User: Which surface of the target, a DUF551 domain-containing protein from Elizabethkingia, does this nanobody cover?

Target sequence: MKRLEQLYTEMKSEIPFVVNEELKPYILELAQIYAREVAKASLERAKKELVKSCKDVLPTTYRTGIWDGKNSDVVIAISKSGKYHVAFFNDGFMDGEKFECWYDENEYLIEEEITHWMELDYFKESITNESNITLL

Starting nanobody: EVQLVESGGGLVQPGGSLRLSCAASGYSISTIAMGWYRQAPGKGREFVAAISRSGDTEYADSVKGRFTISRDNSKNTVYLQMNSLRAEDTAVYYCAAKEGTSRPRKYWGQGTQVTVSS

Predicted starting complex, target first:
């Protein structure tokens, strides 16, 4: 762990007393445990911001000139079984009856319950800005 | 299970007319919503027209006044009458059906080519 050893050395040079070197491995181990806990907490927060629960929010839908309702942009939908789908959410009315469902990119109904989703536009923008690999 | 077979596509001059047919089997068309979509080369599938179970119709703005959707329950067939055809109407036309109410299942035909060219 080169970075932790650097920090230990820098901290030690700023302290006005001699540090017992027999404690060094314990100090570094404690620092690693803390760093892993902080990293885990940061990762969980980032996951919640990226992966959205359908109980909290559904994708925004727009009228696209399609009869019977409004479609979302294409997103990654995650079923209860953990399967990933390239999908869009559709809501509206047909013959006065409300409908809400998920379709894959070929407009086939996704039968499994969708519990979570994440936006594709986030990833598409990142790829486009980085390399312009997808020239049309 | 709904099966859909389109027919009536072909080559037509600008300003001409064409009538597409969609024969359905597996369900009576009086109990399902029916519609037409089209896909031009290099583009996504686009809504054209629909007819509900109750007979209400809806059209894309680009075809209003030129296209008419209708059905004949005795023949279990939905029609698309296309008048005043333009080059931009060139596409593969797909018949579609929507079965169910709260979570509609969509069915698609194989498509029929319509080409509007001099």
């Amino acid at each position: 762990m080169k970075r932790l050893e650097q920090l230990y050395t820098e901290m030690k040079s700023e302290i006005p007393f001699v540090v017992n070197e027999e404690l060094k491995p314990y100090i570094l181990e404690l620092a690693q445990i803390y760093a892993r806990e902080v990293a885990k907490a940061s990762l969980e927060r980032a996951k919640k911001e990226l992966v959205k629960s359908c109980k909290d929010v559904l994708p925004t839908t727009y009228r696209t000139g399609i009869w019977d309702g409004k479609n979302s942009d294409v997103v990654i939908a995650i079923s209860k079984s953990g399967k990933y789908h390239v999908a869009f959410f559709n809501d509206g009315f047909m013959d006065g009856e409300k409908f809400e469902c998920w379709y894959d990119e070929n407009e086939y109904l996704i039968e499994e319950e969708i519990t979570h989703w994440m936006e594709l536009d986030y990833f598409k923008e990142s790829i486009t800005n980085e390399s312009n690999i997808t020239l049309l | 299970e709904v099966q859909l077979v389109e027919s009536g596509g072909g080559l037509v001059q600008p300003g001409g007319s064409l009538r597409l047919s969609c024969a359905a089997s597996g369900y009576s068309i009086s109990t399902i919503a029916m519609g037409w979509y089209r896909q031009a080369p290099g583009k996504g599938r686009e809504f054209v027209a629909a007819i509900s179970r109750s007979g209400d119709t809806e059209y894309a703005d680009s075809v209003k006044g030129r296209f008419t959707i209708s059905r004949d329950n005795s023949k279990n067939t939905v029609y698309l009458q296309m008048n005043s055809l333009r080059a931009e109407d060139t596409a593969v036309y797909y018949c579609a059906a929507k079965e169910g109410t709260s979570r509609p299942r969509k069915y698609w035909g194989q498509g029929t080519q319509v080409t509007v060219s001099s």

Expert: It covers the target's loop around Trp67 and the strands and loops from Met94 to Glu111. There, hydrophobic side chains such as Trp67, Met94 and Phe99 lie among acidic ones: Asp68, Asp95, Glu97, Glu107 and Glu111. All structures and binding effects here are computed predictions, not measurements. Numbering is sequential along each chain, rather than by an antibody scheme.

User: What does p.Ser52Thr + p.Ala96Ile + p.Arg103Lys do to the nanobody?

Expert: Predicted affinity rises, making this mutant the running best. In CDR2, Thr52 keeps serine's hydrogen bond to target Asp95 and adds packing on Ile66. In CDR3, Ile96 reaches target Trp67, which alanine did not, while Lys103 trades arginine's packing and backbone hydrogen bonds for a salt bridge with target Glu111. Better hydrophobic contact may help, but no substitution is isolated.

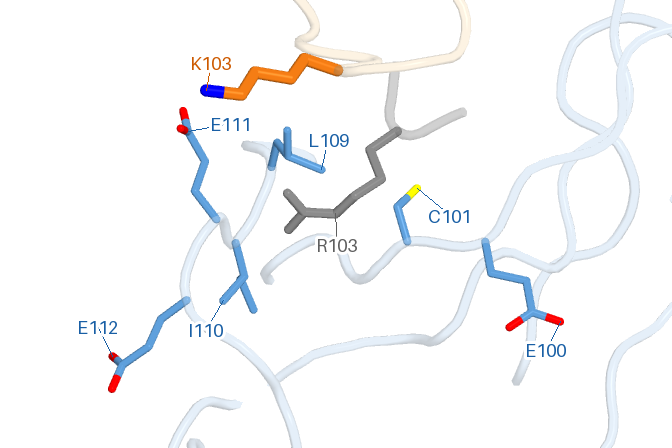
Close-up of p.Arg103Lys, with the old side chain gray, the new one orange, and target residues including Cys101, Ile110 and Glu111 blue. The close-ups each come from a single predicted structure, whose polar contacts are dashed; some don't hold up in repeat predictions, and the text doesn't count them.

User: And p.Lys98Ile + p.Arg105Phe + p.Lys106Val on that design?

Expert: The predicted loss is large, and no reliable pose emerges. In CDR3, Lys98 lay against target Trp67 and Phe99, Arg105 paired with target Glu111, and Lys106 with target Asp68 and Glu107. Hydrophobic replacements cannot form those salt bridges, a likely cost on such an acidic surface.

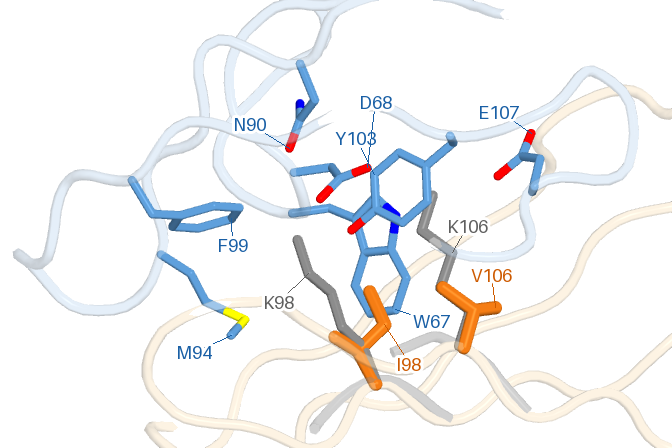
p.Lys98Ile + p.Lys106Val, overlaid on the earlier pose, near target Trp67, Asp68, Phe99 and Glu107.

User: What about p.Asp56Val + p.Arg105Asn + p.Lys106Arg?

Expert: Predicted affinity falls sharply, leaving the binding geometry uncertain. Val56 removes a CDR2 negative charge near target Asp95, and Arg106 stays positive. Asn105, however, is short and neutral, so losing the salt bridge to target Glu111 is one plausible cause.

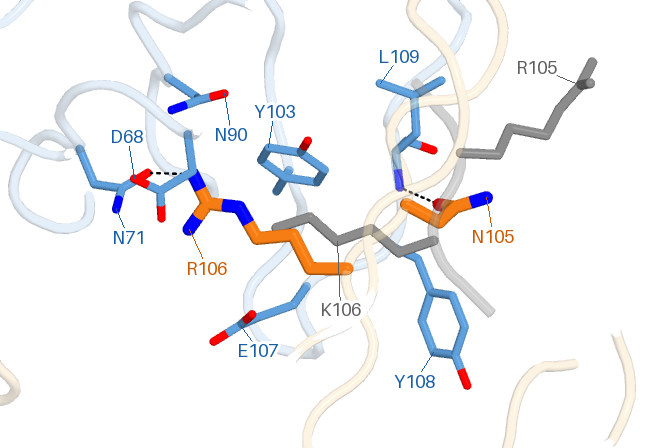
p.Lys106Arg + p.Arg105Asn beside target Asp68, Glu107 and Leu109.

User: How does p.Gly35Ala + p.Asp56Ile + p.Thr101His fare?

Expert: The modelled interaction gets stronger, and this becomes the running best. In CDR1, Ala35 rests against target Trp67, which glycine only grazed. Ile56 gives up aspartate's contact with target Ile66 but removes the like charge near Asp95. In CDR3, His101 loses threonine's packing and its hydrogen bond to target Glu97, while binder Arg53 gains contact with target Met94. Snugger packing and less repulsion may outweigh the losses.

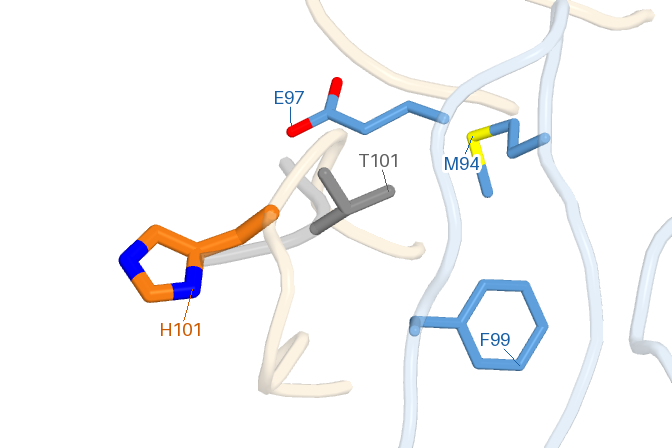
p.Thr101His beside target Met94, Glu97 and Phe99.

User: What happens with p.Gly100Ser + p.His101Thr + p.Arg105Gln?

Expert: Predicted affinity is lower. Ser100 makes no lasting contact where glycine made little. Thr101 recovers its packing and the hydrogen bond to target Glu97, but Gln105 loses the salt bridge to target Glu111 and only brushes Leu109. Binder Ser102 also loses its backbone bond to target Glu100. The restored contacts apparently cannot compensate.

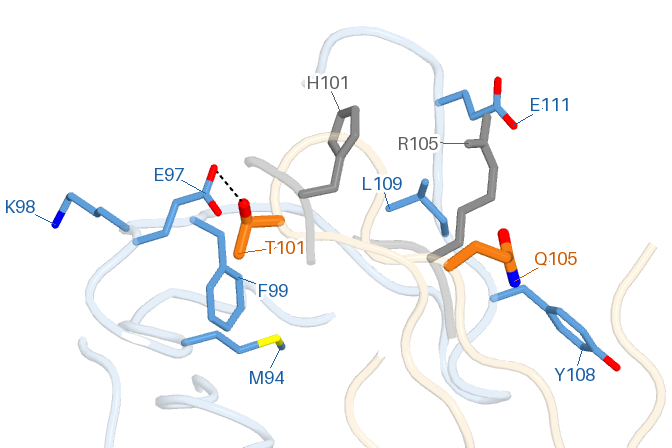
p.His101Thr + p.Arg105Gln near target Glu97, Phe99, Leu109 and Glu111.

User: And p.Arg53Trp + p.Lys106Gly?

Expert: This mutant is computed to be strongly unfavorable and has no dependable pose. Arg53 in CDR2 formed salt bridges with target Asp95 and Glu97, as Lys106 did with target Asp68 and Glu107. Removing both charges probably weakens separate anchors at once.

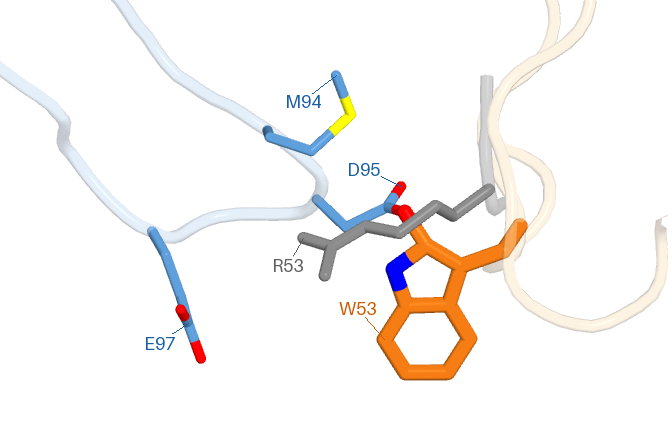
p.Arg53Trp beside target Met94, Asp95 and Glu97.

User: What comes of p.Ala35Arg + p.Arg53Leu + p.Pro104Leu?

Expert: A large predicted loss, with no convincing placement. Arginine may crowd target Trp67 where Ala35 fitted, and Leu53 cannot pair with acids. Pro104 in CDR3 sat against target Phe99 and Cys101, its backbone bonded to Tyr103; leucine stays hydrophobic but lacks the ring that may shape this loop.

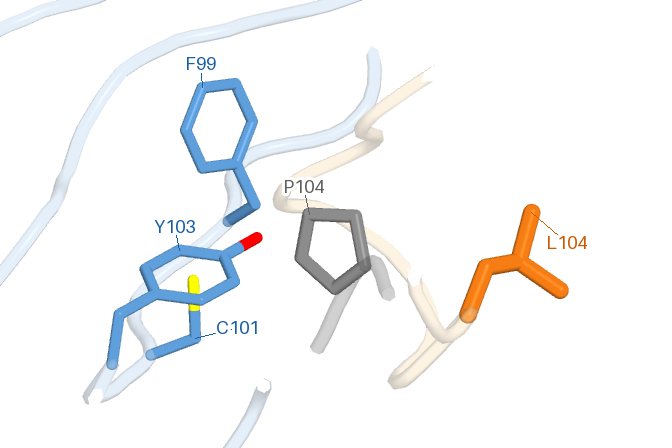
p.Pro104Leu beside target Phe99, Cys101 and Tyr103.

User: How about p.Ser54Thr + p.Ser102Leu + p.Arg105Thr?

Expert: The modelled interaction gets much weaker. Thr54 in CDR2 preserves the hydrogen bond to target Asp95, but Leu102 loses the backbone bond to target Glu100, and Thr105 the salt bridge to target Glu111. Binder Arg53 also parts from target Met94 and Glu97. These lost polar links probably matter more than the packing gained elsewhere.

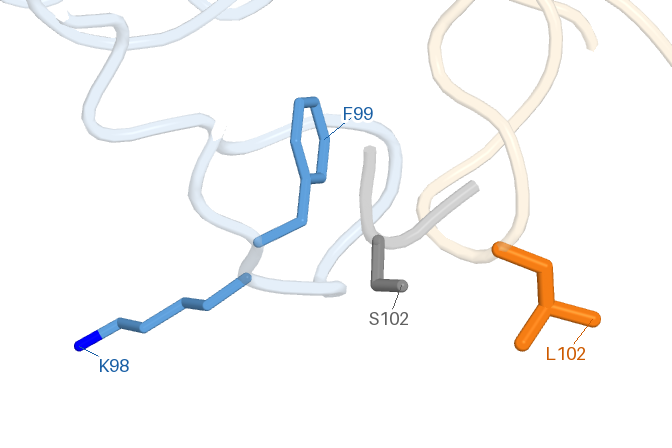
p.Ser102Leu beside target Lys98 and Phe99.

User: What does p.Ala35Ser + p.Gly100Phe + p.Pro104Glu do?

Expert: Predicted affinity is far lower, and the pose is unresolved. Ser35 brings a hydroxyl to the site touching target Trp67, and Phe100 adds bulk where glycine skimmed target Met94 and Glu97. Glu104 replaces proline's packing surface with a negative charge facing an acidic target. Any of these could contribute.

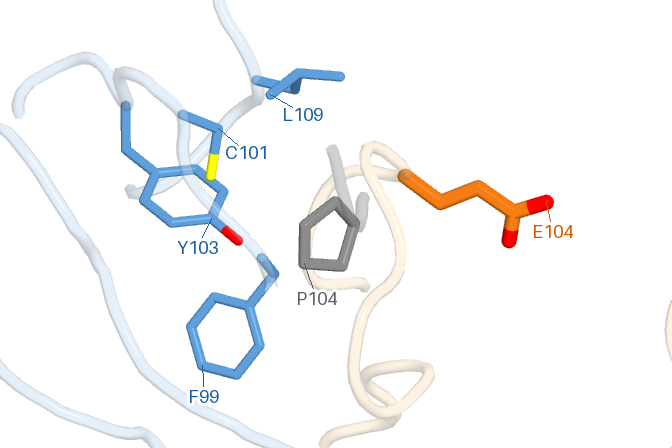
p.Pro104Glu, overlaid on the earlier pose, near target Phe99, Cys101 and Tyr103.

User: And p.Ala50Trp + p.Glu58Val + p.Ile96Val?

Expert: Predicted affinity drops steeply. In CDR2, Trp50 touches target Ile66 as well as Trp67, but Val58 cannot keep glutamate's hydrogen bond to the backbone of target Ile66. The shorter Val96 scarcely reaches target Trp67. Bulk at one position seems a poor exchange for these specific fits.

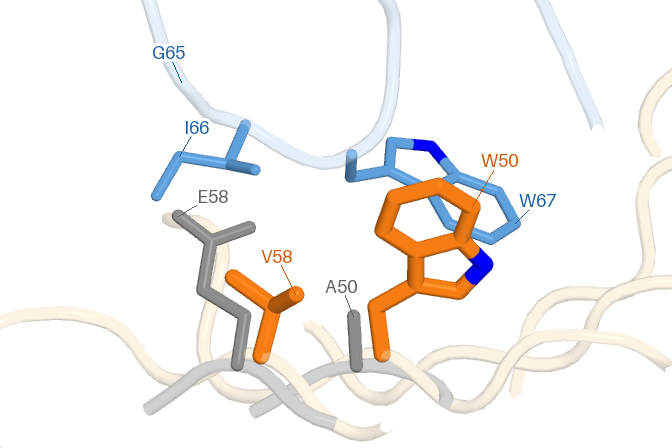
p.Glu58Val + p.Ala50Trp beside target Gly65, Ile66 and Trp67.

User: What about p.Thr52Asn + p.Arg53Lys + p.Arg105Lys?

Expert: The predicted loss is large, although the charges are conserved. Lys105 retains arginine's contacts. Lys53 still pairs with target Asp95 but loses Glu97 and Met94, and Asn52 drops threonine's faint contact. Binder Ser54 and Glu58 lose hydrogen bonds too, suggesting that CDR2 needs shape and reach as well as charge.

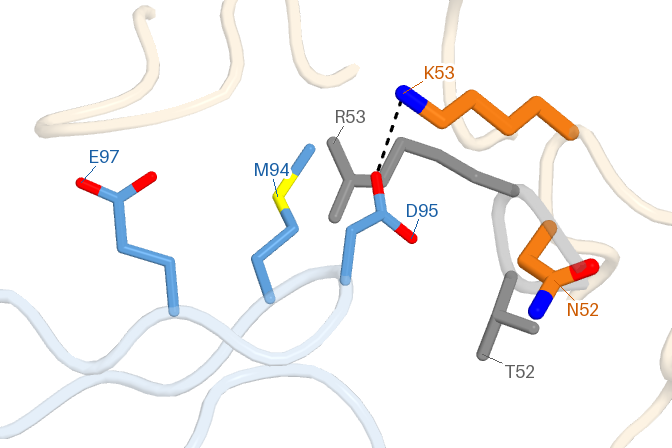
p.Arg53Lys + p.Thr52Asn near target Met94, Asp95 and Glu97.

User: How does p.Ile32Leu + p.Met34Pro turn out?

Expert: It is computed to be favorable and becomes the running best. Neither CDR1 position had a steady contact, and now Pro34 merely grazes target Trp67, so the effect looks indirect. Binder Ala33, between them, exchanges packing on target Trp67 for a backbone hydrogen bond to it. Binder Arg45 gains a salt bridge with target Glu107, and binder Thr52 meets target Met94, though binder Phe47 leaves target Trp67. The pair may reshape the loop.

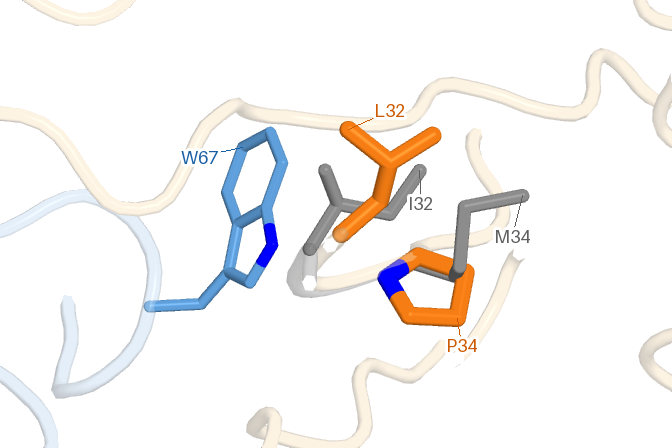
p.Met34Pro + p.Ile32Leu near target Trp67.

User: From there, what does p.Ala33Gly + p.Arg53Lys + p.Lys98Ile do?

Expert: The modelled interaction becomes far weaker, with no trustworthy pose. Gly33 removes the methyl group by target Met94, and Lys53 may miss target Glu97 again. Lys98 lay along target Trp67, Met94 and Phe99 while hydrogen-bonding to the Trp67 backbone; isoleucine has neither that length nor the amine.

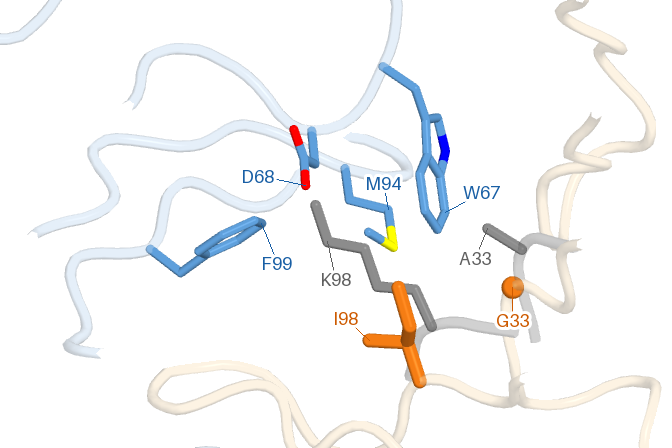
p.Lys98Ile + p.Ala33Gly beside target Trp67, Met94 and Phe99.

User: And p.Ala50Met + p.Pro104Leu?

Expert: Predicted affinity falls a long way, and the complex is poorly defined. Methionine may overfill Ala50's space against target Trp67, while leucine may disturb how Pro104 meets target Phe99 and Tyr103. Both substitutions are hydrophobic, so that property alone seems insufficient.

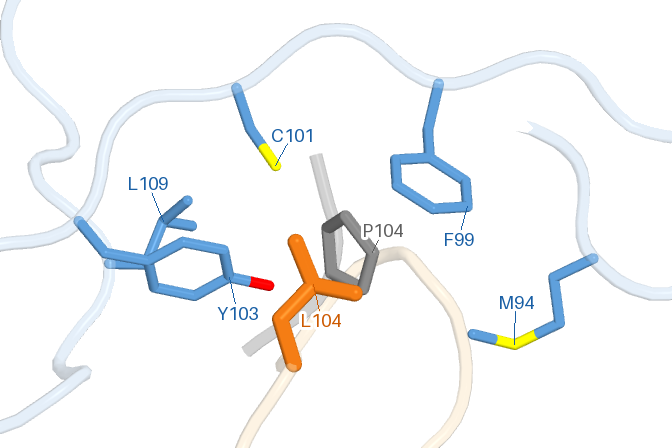
p.Pro104Leu near target Phe99, Tyr103 and Leu109.

User: What follows from p.Ile96Pro + p.Lys98Ala?

Expert: A heavy predicted loss, without a credible pose. Both original side chains pressed on target Trp67. Ala98 discards lysine's long chain and hydrogen bond, and Pro96 may distort the strand leading into CDR3.

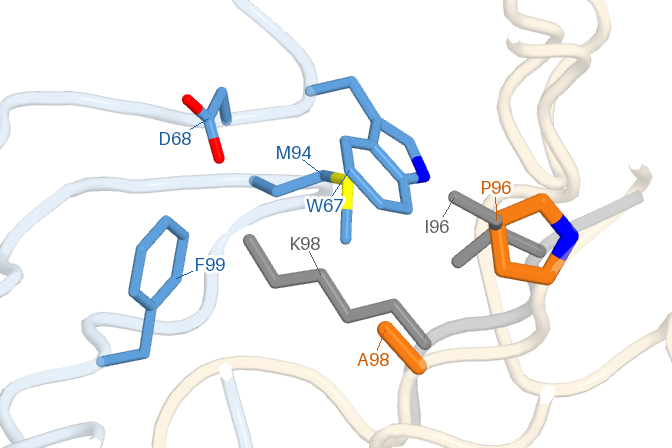
p.Lys98Ala + p.Ile96Pro, overlaid on the earlier pose, near target Trp67, Met94 and Phe99.

User: How about p.Arg53Tyr + p.His101Tyr + p.Arg105Gly?

Expert: The combination is computed to be very unfavorable, and its placement is uncertain. His101 made only light contact. The likelier costs are at binder positions 53 and 105, where neutral residues cannot form the salt bridges to target Glu97 and Glu111.

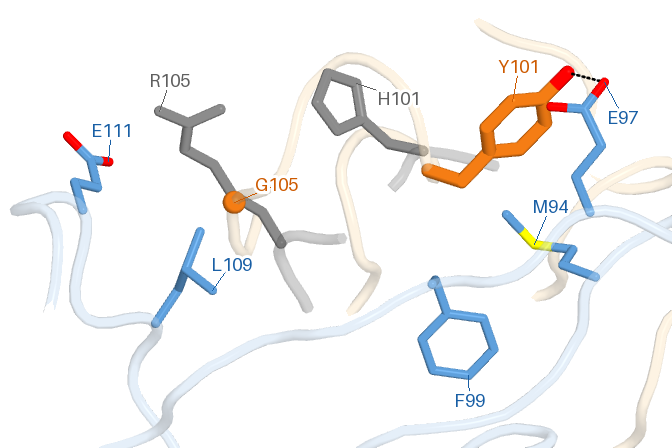
p.His101Tyr + p.Arg105Gly near target Glu97, Phe99, Leu109 and Glu111.

User: What happens with p.Ala35Val + p.Thr52Tyr + p.Glu58Ile?

Expert: Predicted affinity is much lower. Val35 still touches target Trp67. Tyr52 packs against and bonds to that residue but abandons threonine's contacts with target Met94 and Asp95. Ile58 loses glutamate's hydrogen bonds to the backbone of target Ile66 and Trp67, and binder Ala33 and Lys98 lose their bonds to target Trp67. Extra packing apparently cannot replace this network.

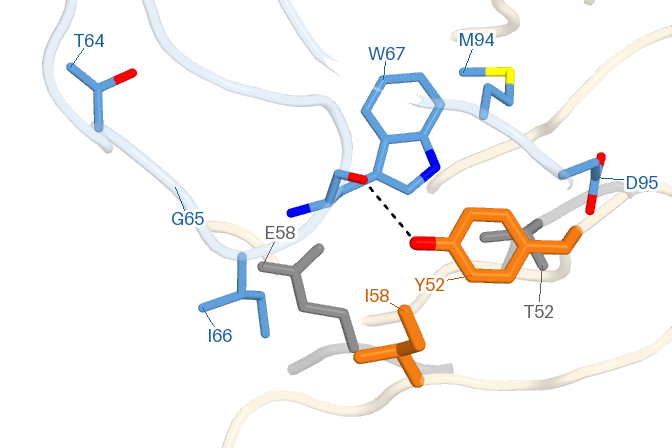
p.Thr52Tyr + p.Glu58Ile beside target Ile66, Trp67, Met94 and Asp95.

User: And p.Ala50Ile + p.Arg53Asn + p.Pro104Asp?

Expert: The modelled interaction weakens greatly, and no pose is well supported. Ile50 may crowd target Trp67, Asn53 lacks the charge to pair with target Glu97, and Asp104 puts an acid where proline packed on target Phe99. Their individual costs remain unknown.

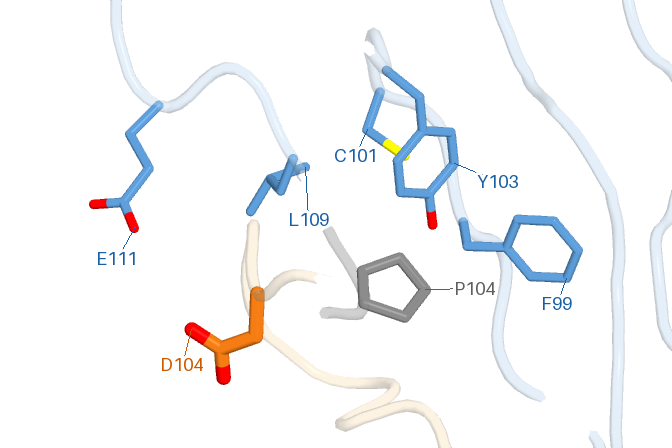
p.Pro104Asp, overlaid on the earlier pose, near target Phe99, Tyr103 and Glu111.

User: Which design is best overall, and what does this target want from a binder?

Expert: The best carries p.Ile32Leu + p.Met34Pro + p.Gly35Ala + p.Ser52Thr + p.Asp56Ile + p.Ala96Ile + p.Thr101His + p.Arg103Lys. Its predicted affinity is far higher than the starting nanobody's, and its interface is confidently modelled.

Final nanobody: EVQLVESGGGLVQPGGSLRLSCAASGYSISTLAPAWYRQAPGKGREFVAAITRSGITEYADSVKGRFTISRDNSKNTVYLQMNSLRAEDTAVYYCIAKEGHSKPRKYWGQGTQVTVSS

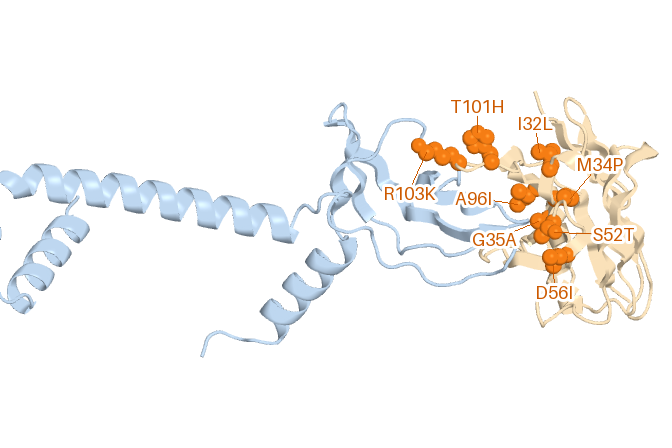
The final complex, with the target pale blue, the binder pale orange, and side chains that differ from the start as orange spheres.

The predictions favor a close fit around target Trp67: small Ala35 and Ala50, larger Tyr37 and Ile96, and the long chain of Lys98. They favor hydrogen bonds to that target loop from binder Ala33, Glu58 and Lys98, and the binder's small hydroxyl residues Thr52 and Ser54 beside target Asp95. Binder Ser102 and Pro104 supply backbone bonds to target Glu100 and Tyr103.

They also favor long, positive binder side chains facing the target's acids: Arg53 at Glu97, Arg105 at Glu111, Lys106 at Asp68 and Glu107, and Arg45 at Glu107.

The predictions argue against neutralizing binder positions 53, 105 or 106, replacing Lys98 or Pro104, enlarging Ala50, or making Glu58 hydrophobic. Because substitutions always came in groups, each of these preferences is an inference.